# Designing a minibinder against a Thermoplasmata CoA-binding protein

The binder covers a surface of helices and loops on a CoA-binding protein from Thermoplasmata, where nonpolar side chains lie among charged ones. All structures and binding outcomes here are computed predictions, and none comes from an assay.

Target sequence: MRIMLIKNEDKILKIAKNAKNVAVVGISENKERASYQISQQIKDRYNLFMVNPRYYGKEILGKKVYASLKDIEEKIDIVNVFRNPKFIEEILREAVEINAKVVWLQPGSENMELIEKYKDKIDIIYNSCLGVVSKMIK

Starting binder, 71 residues: SIIEELVEIVKGVSSTKSKEKLLLKLFRYFVEQAKKIPSKKKKGPDDDDDDSRDKYFLAPDKMFFEIIDLL

The two are predicted to dock like this:
Amino acid sequence: MRIMLIKNEDKILKIAKNAKNVAVVGISENKERASYQISQQIKDRYNLFMVNPRYYGKEILGKKVYASLKDIEEKIDIVNVFRNPKFIEEILREAVEINAKVVWLQPGSENMELIEKYKDKIDIIYNSCLGVVSKMIK
Amino acid sequence: SIIEELVEIVKGVSSTKSKEKLLLKLFRYFVEQAKKIPSKKKKGPDDDDDDSRDKYFLAPDKMFFEIIDLL
């Protein structure tokens, strides 16, 4: 079954290689969380835009935290998602609204019902980690 | 070790693009296997955090960071 999920490794690698602006949705100030650790891994490759209404107004990894994707003026190439699967629909809606190029659901954020619902509206990657993929492509 | 064996397999692939594809396919496989591990550990004050990944989901990441460093 081919989904508008980006299952093709060549396409995933190309997206990670060509991206510049990455929104990190679900960023945490807790250094033990994947959202923090992966953002730290990729901060030198991408322009990061931190998004989490819980931490709105704070700085994480030297970046101001936005309340919403819609508050970011810059064009977003990758919406990198670290959220509980039951909370990703709002993120998908906002990503479509701002015309982001792809939603990247980090491992553990995927919701197959919502992926099926949104696959015709925006490109979606799941079961991949941007931190690992960006390190592969050097 | 299994990491060293995987490194040798990847080194045997003839092109950089084919190595990247193989690495990504392997990583995705290990992510799928990691999801089968029950996640019932108690967490500290951040258990209500919306971050969906926890330490057990990072094991494939750390493994592959090491594999890539050895290439």

The binder meets the target with its second and third helices and the loop between them. Every change is made to the binder, and each variant is compared with the current lead, initially the starting design.

## Variant 1

Q: F57, in the binder's third helix, has no steady target contact. What does F to Y at position 57 do?

A: The modelled interaction is about the same, so the lead stays. The pose shifts and the binder's loop gains contacts, but Y57 finds no lasting partner for its hydroxyl.

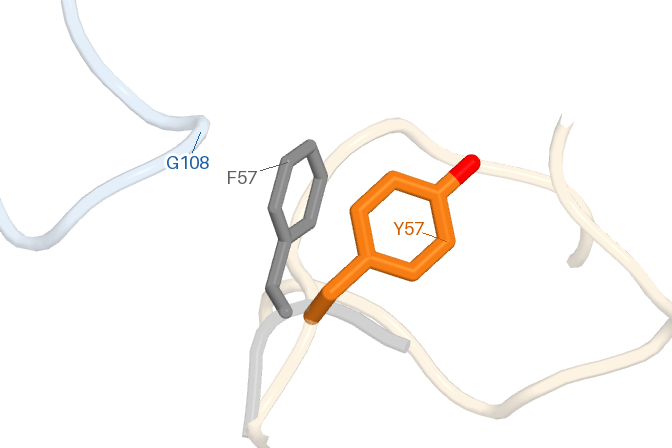
F to Y at position 57 near target G108, with the old side chain gray, the new one orange and target residues blue. Here and below, any dashes link polar atoms that lie close in one sampled model; only those that persist from model to model count as bonds in the text.

## Variant 2

Q: Binder L24, in the second helix, packs against target E9, I12, L13 and M136. How does L to H at position 24 fare?

A: The predicted loss is large, and the change is dropped. No reliable pose emerges. A polar ring probably suits this mostly greasy patch poorly.

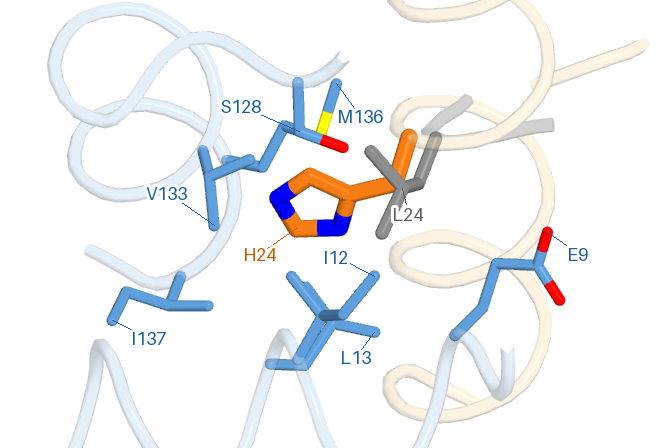
L to H at position 24, overlaid on the earlier pose, with target E9, I12, L13 and M136.

## Variant 3

Q: Binder K35 forms a salt bridge with target E110 and a hydrogen bond with N127, while loop residue D51 pairs with target R33. What follows from K to H at position 35 and D to A at position 51?

A: The modelled interaction gets weaker, and neither change is kept. H35 hydrogen-bonds to E110, and A51 makes no steady contact. Losing the salt bridges may explain it, though their shares are unknown.

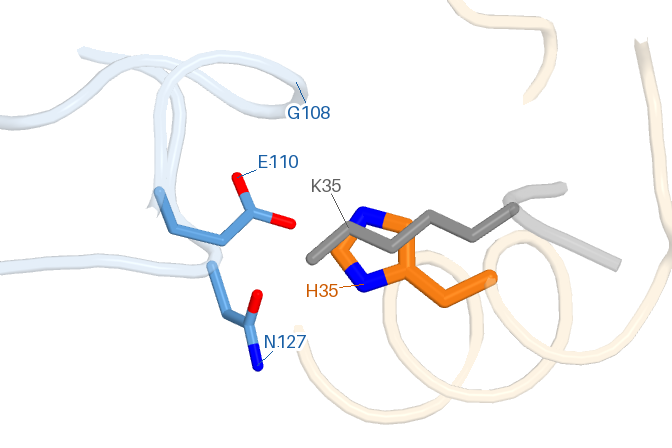
K to H at position 35, with target E110 and N127.

## Variant 4

Q: Binder I68, in the third helix, rests against target K135 and M136. What about I to A at position 68?

A: The predicted effect is strongly negative, so I68 stays. The binder cannot be placed with confidence. Alanine is probably too short to cover the methionine and the lysine's hydrocarbon stem.

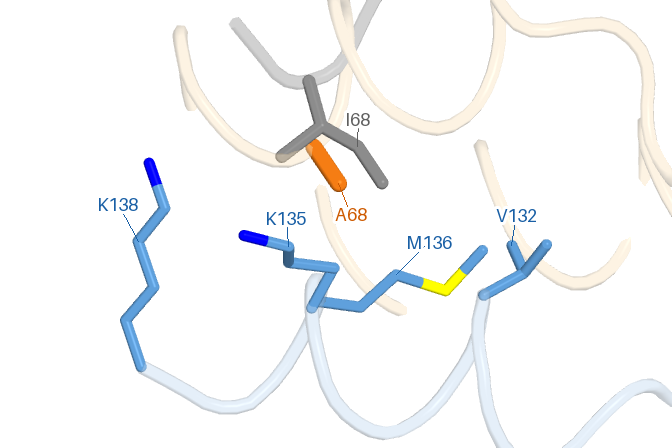
I to A at position 68, with target V132, K135 and M136.

## Variant 5

Q: Neither K43 in the binder's loop nor L58 in its third helix touches the target steadily. What comes of K to E at position 43 and L to F at position 58?

A: The predicted effect is neutral, and the lead stands. Neither new side chain engages the target, which likely explains the indifference.

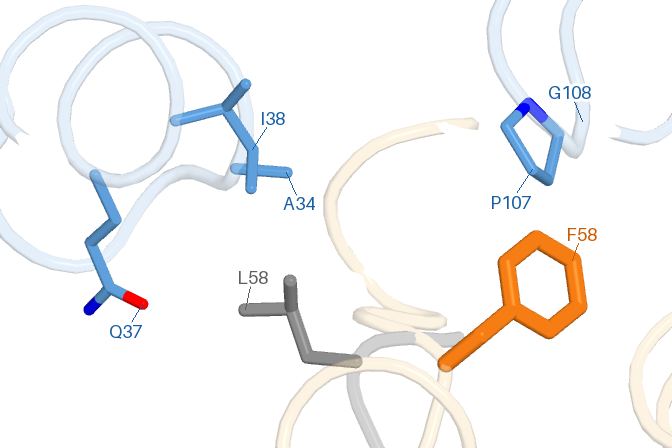
L to F at position 58, near target A34, Q37 and I38.

## Variant 6

Q: Binder L24 lies on the target's L13 and M136 patch, and F27 on target S128, C129 and V132. How do L to V at position 24 and F to Y at position 27 fare?

A: The modelled interaction hardly changes, and the pair is set aside. In a shifted pose, V24 keeps the patch apart from I12, while Y27 reaches M136 and hydrogen-bonds to the C129 backbone. Preserving nonpolar packing may suffice, or the effects may cancel.

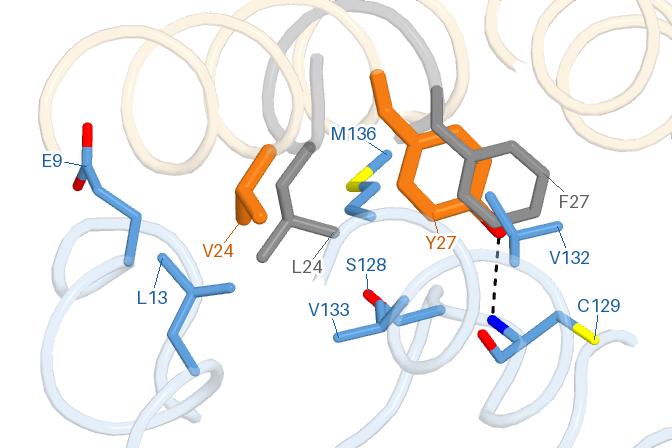
L to V at position 24 and F to Y at position 27, with target L13, C129, V132 and M136.

## Variant 7

Q: Binder K21 forms a salt bridge with target D10, a helical turn from L24 on its nonpolar patch. What happens with K to R at position 21 and L to N at position 24?

A: A large predicted loss rules out the pair. No dependable pose is found. Arginine preserves the charge, so the polar asparagine is the likelier culprit, though it is not tested alone.

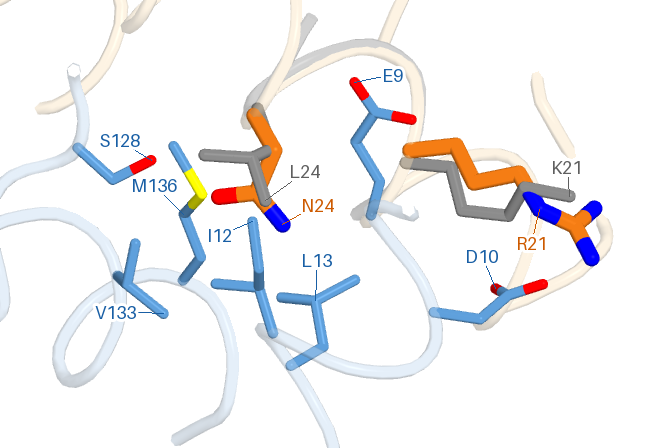
K to R at position 21 and L to N at position 24, overlaid on the earlier pose, with target D10, L13 and M136.

## Variant 8

Q: In the binder's third helix, R53 packs against target F82, and D69 pairs with target K135. What do R to E at position 53 and D to R at position 69 bring?

A: The modelled interaction gets much weaker, and both are discarded. The pose is uncertain. Either reversal could cause repulsion, E53 against the binder's acidic loop or R69 against target K135.

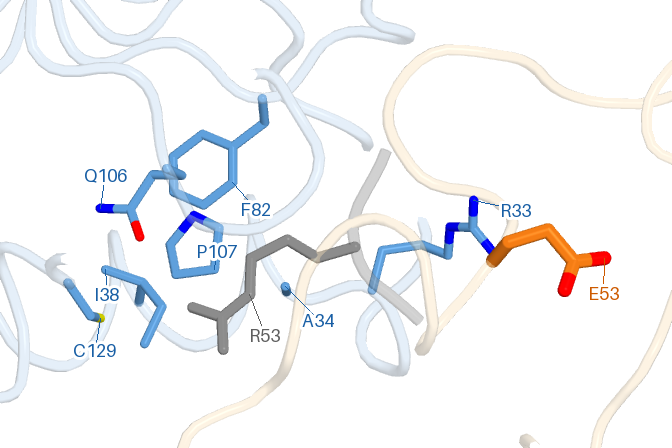
R to E at position 53, overlaid on the earlier pose, with target R33, F82 and P107.

## Variant 9

Q: Binder L24 still covers target E9, I12, L13 and M136. What does L to Q at position 24 do?

A: The predicted effect is negative, so leucine remains. The binder docks differently, with Q24 against target S128, C129 and V132, hydrogen-bonding to S128 and the C129 backbone. These bonds apparently fail to repay the lost packing.

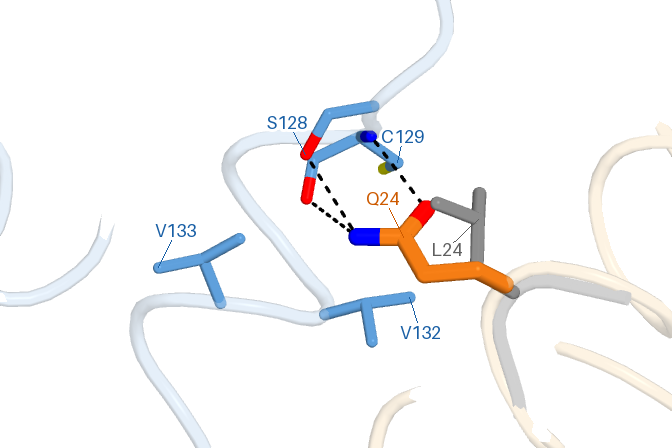
L to Q at position 24, with the old binder overlaid on the new pose beside target S128, C129 and V132.

## Variant 10

Q: Binder K21 pairs with target D10, and L24 packs beside target L13. How does K to N at position 21 combine with L to Q at position 24?

A: The result is a large predicted loss, and the lead is unchanged. No trustworthy pose appears. Since Q24 alone costs less, removing the salt bridge probably adds to the damage.

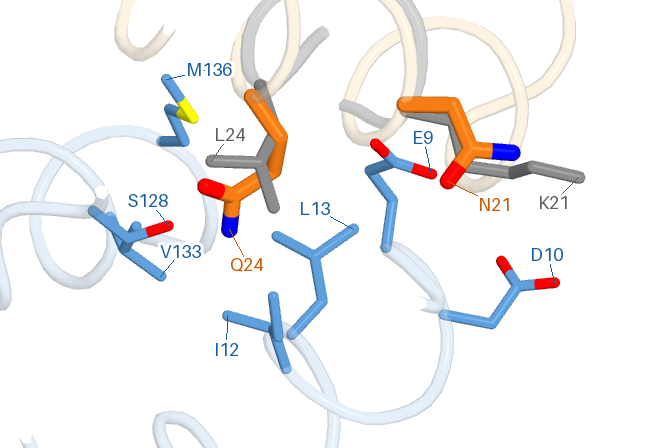
K to N at position 21 and L to Q at position 24, overlaid on the earlier pose, with target D10, L13 and M136.

## Variant 11

Q: Binder E20 lies against target L13 and I137. Binder R28 pairs with target E9 and hydrogen-bonds to S128 and the Y126 backbone. What follows from E to D at position 20 and R to I at position 28?

A: The modelled interaction weakens sharply, and neither is retained. The binder's placement is unresolved. Isoleucine cannot make arginine's polar bonds, and aspartate has less reach than glutamate, so either may contribute.

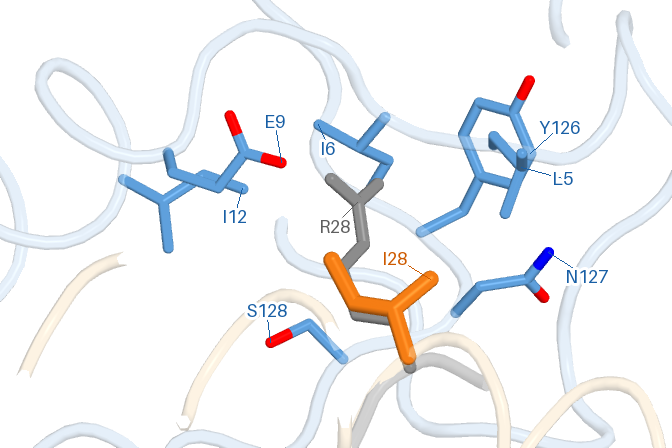
R to I at position 28, with target E9, Y126 and S128.

## Variant 12

Q: Binder F57 lacks a steady contact, while D61, a turn away, sits against target C129 and V132. What about F to L at position 57 and D to V at position 61?

A: A predicted gain makes this the current lead. The pose shifts, and L57 packs against target A34, F82, P107 and C129, while V61 grazes I38, C129 and V132. Leucine's fit and the removal of a charge from nonpolar surroundings are both plausible causes.

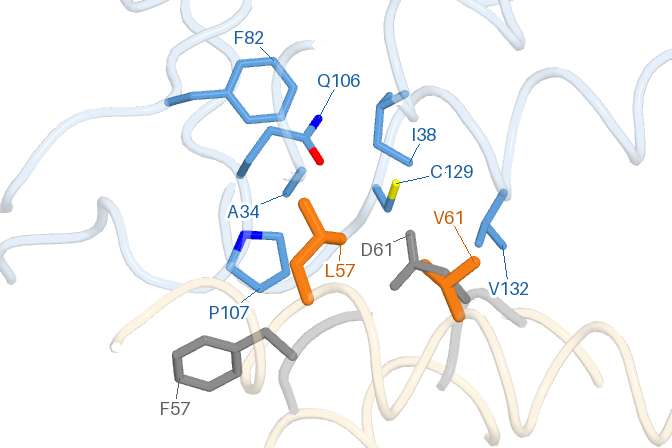
F to L at position 57 and D to V at position 61, with target A34, F82, P107, C129 and V132.

## Variant 13

Q: Binder V31, in the second helix, touches target P107 and N127, and loop residue D48 now pairs with target R83. What comes of V to H at position 31 and D to Y at position 48?

A: The predicted effect is strongly negative, and the pair is dropped. H31 retains only P107. Y48 packs against target N52, R54 and R83 and hydrogen-bonds to R33 and R83, but the salt bridge is gone. That loss, or histidine's bulk, may outweigh the added contacts.

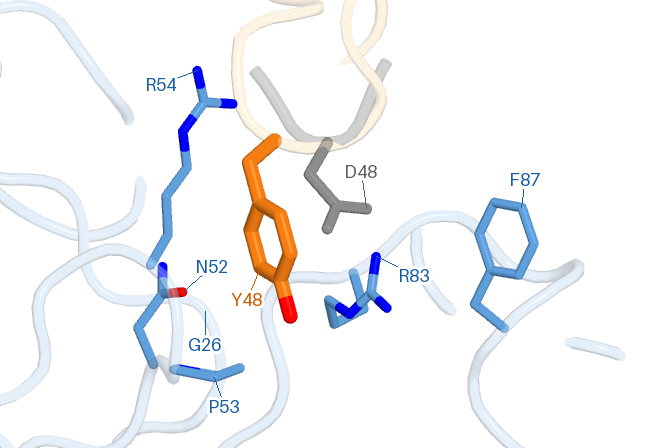
D to Y at position 48, with target N52, R54 and R83.

## Variant 14

Q: D50, in the binder's loop, hydrogen-bonds through its backbone to target R33. What does D to E at position 50 do?

A: The modelled interaction gets stronger, and this becomes the current lead. E50 only brushes R33, and elsewhere binder V61 settles against target I38 and C129 while other contacts fade. The local contacts do not explain the gain.

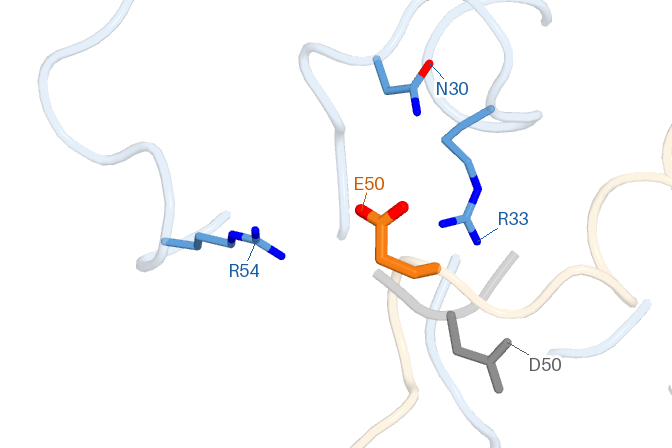
D to E at position 50, with target N30, R33 and R54.

## Variant 15

Q: Binder V31 rests on target P107, and F65, in the third helix, on target Q41, G131, V132 and K135. How do V to S at position 31 and F to W at position 65 fare?

A: The predicted effect is positive, and both join the current lead. S31 scarcely meets P107. W65 keeps phenylalanine's contacts, reaches target I38 and hydrogen-bonds to the G131 backbone. The larger ring and its NH offer a likely reason, though serine may also contribute.

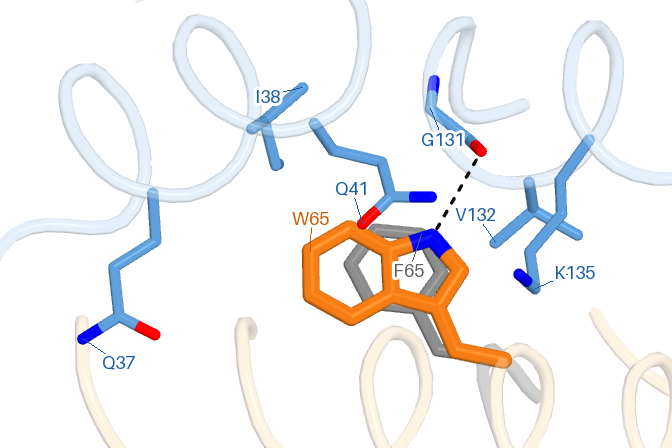
F to W at position 65, with target I38, Q41, G131, V132 and K135.

## Variant 16

Q: Binder F27 packs against target P107, S128, C129 and V132, and loop residue D46 skims target R54. What happens with F to W at position 27 and D to A at position 46?

A: The predicted loss is large, so the lead stays. W27 adds target N127, A46 has no steady partner, and binder K35 loses its hold on target P107 and N127. The bigger ring may disturb its neighbours, or the loop may miss its negative charge.

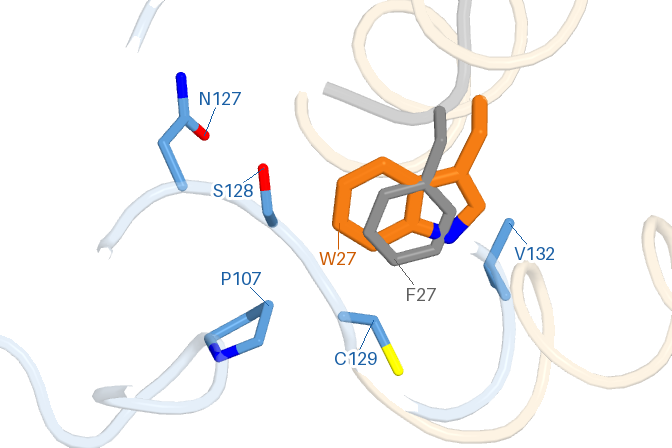
F to W at position 27, with target P107, N127, S128, C129 and V132.

## What the target wants

The best design is variant 15, with a large predicted gain over the start and a confidently modelled interface. It carries S31, E50, L57, V61 and W65.

Final sequence: SIIEELVEIVKGVSSTKSKEKLLLKLFRYFSEQAKKIPSKKKKGPDDDDEDSRDKYLLAPVKMFWEIIDLL

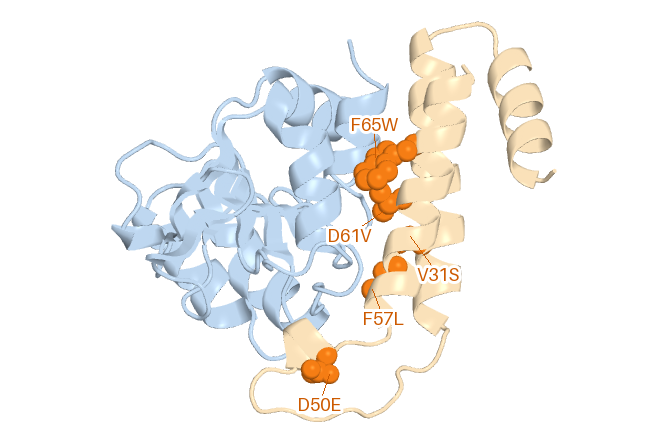
The final complex, with the target pale blue, the binder pale orange and side chains that differ from the start as orange spheres.

The predictions favor a nonpolar centre. Binder position 24 suits leucine against target L13 and M136, and position 68 needs more bulk than alanine against K135 and M136. Binder F27 covers target C129 and V132, while V61 and W65 span I38 and V132. L57, V61 and W65 each arrive in paired changes, and L57 has no steady contact in the final model, so individual credit is uncertain.

Around that centre, the predictions favor complementary charges. Binder K21, R28 and K35 meet target D10, E9 and E110, while binder D48, D49, D54 and D69 meet target R83, R54, R33 and K135. Glutamate is preferred to aspartate at position 50.

The models argue most clearly against polar side chains at position 24 and alanine at 68. Paired changes also counsel against removing or reversing the surrounding charges, and against tryptophan at 27, even where a bulkier residue adds contacts.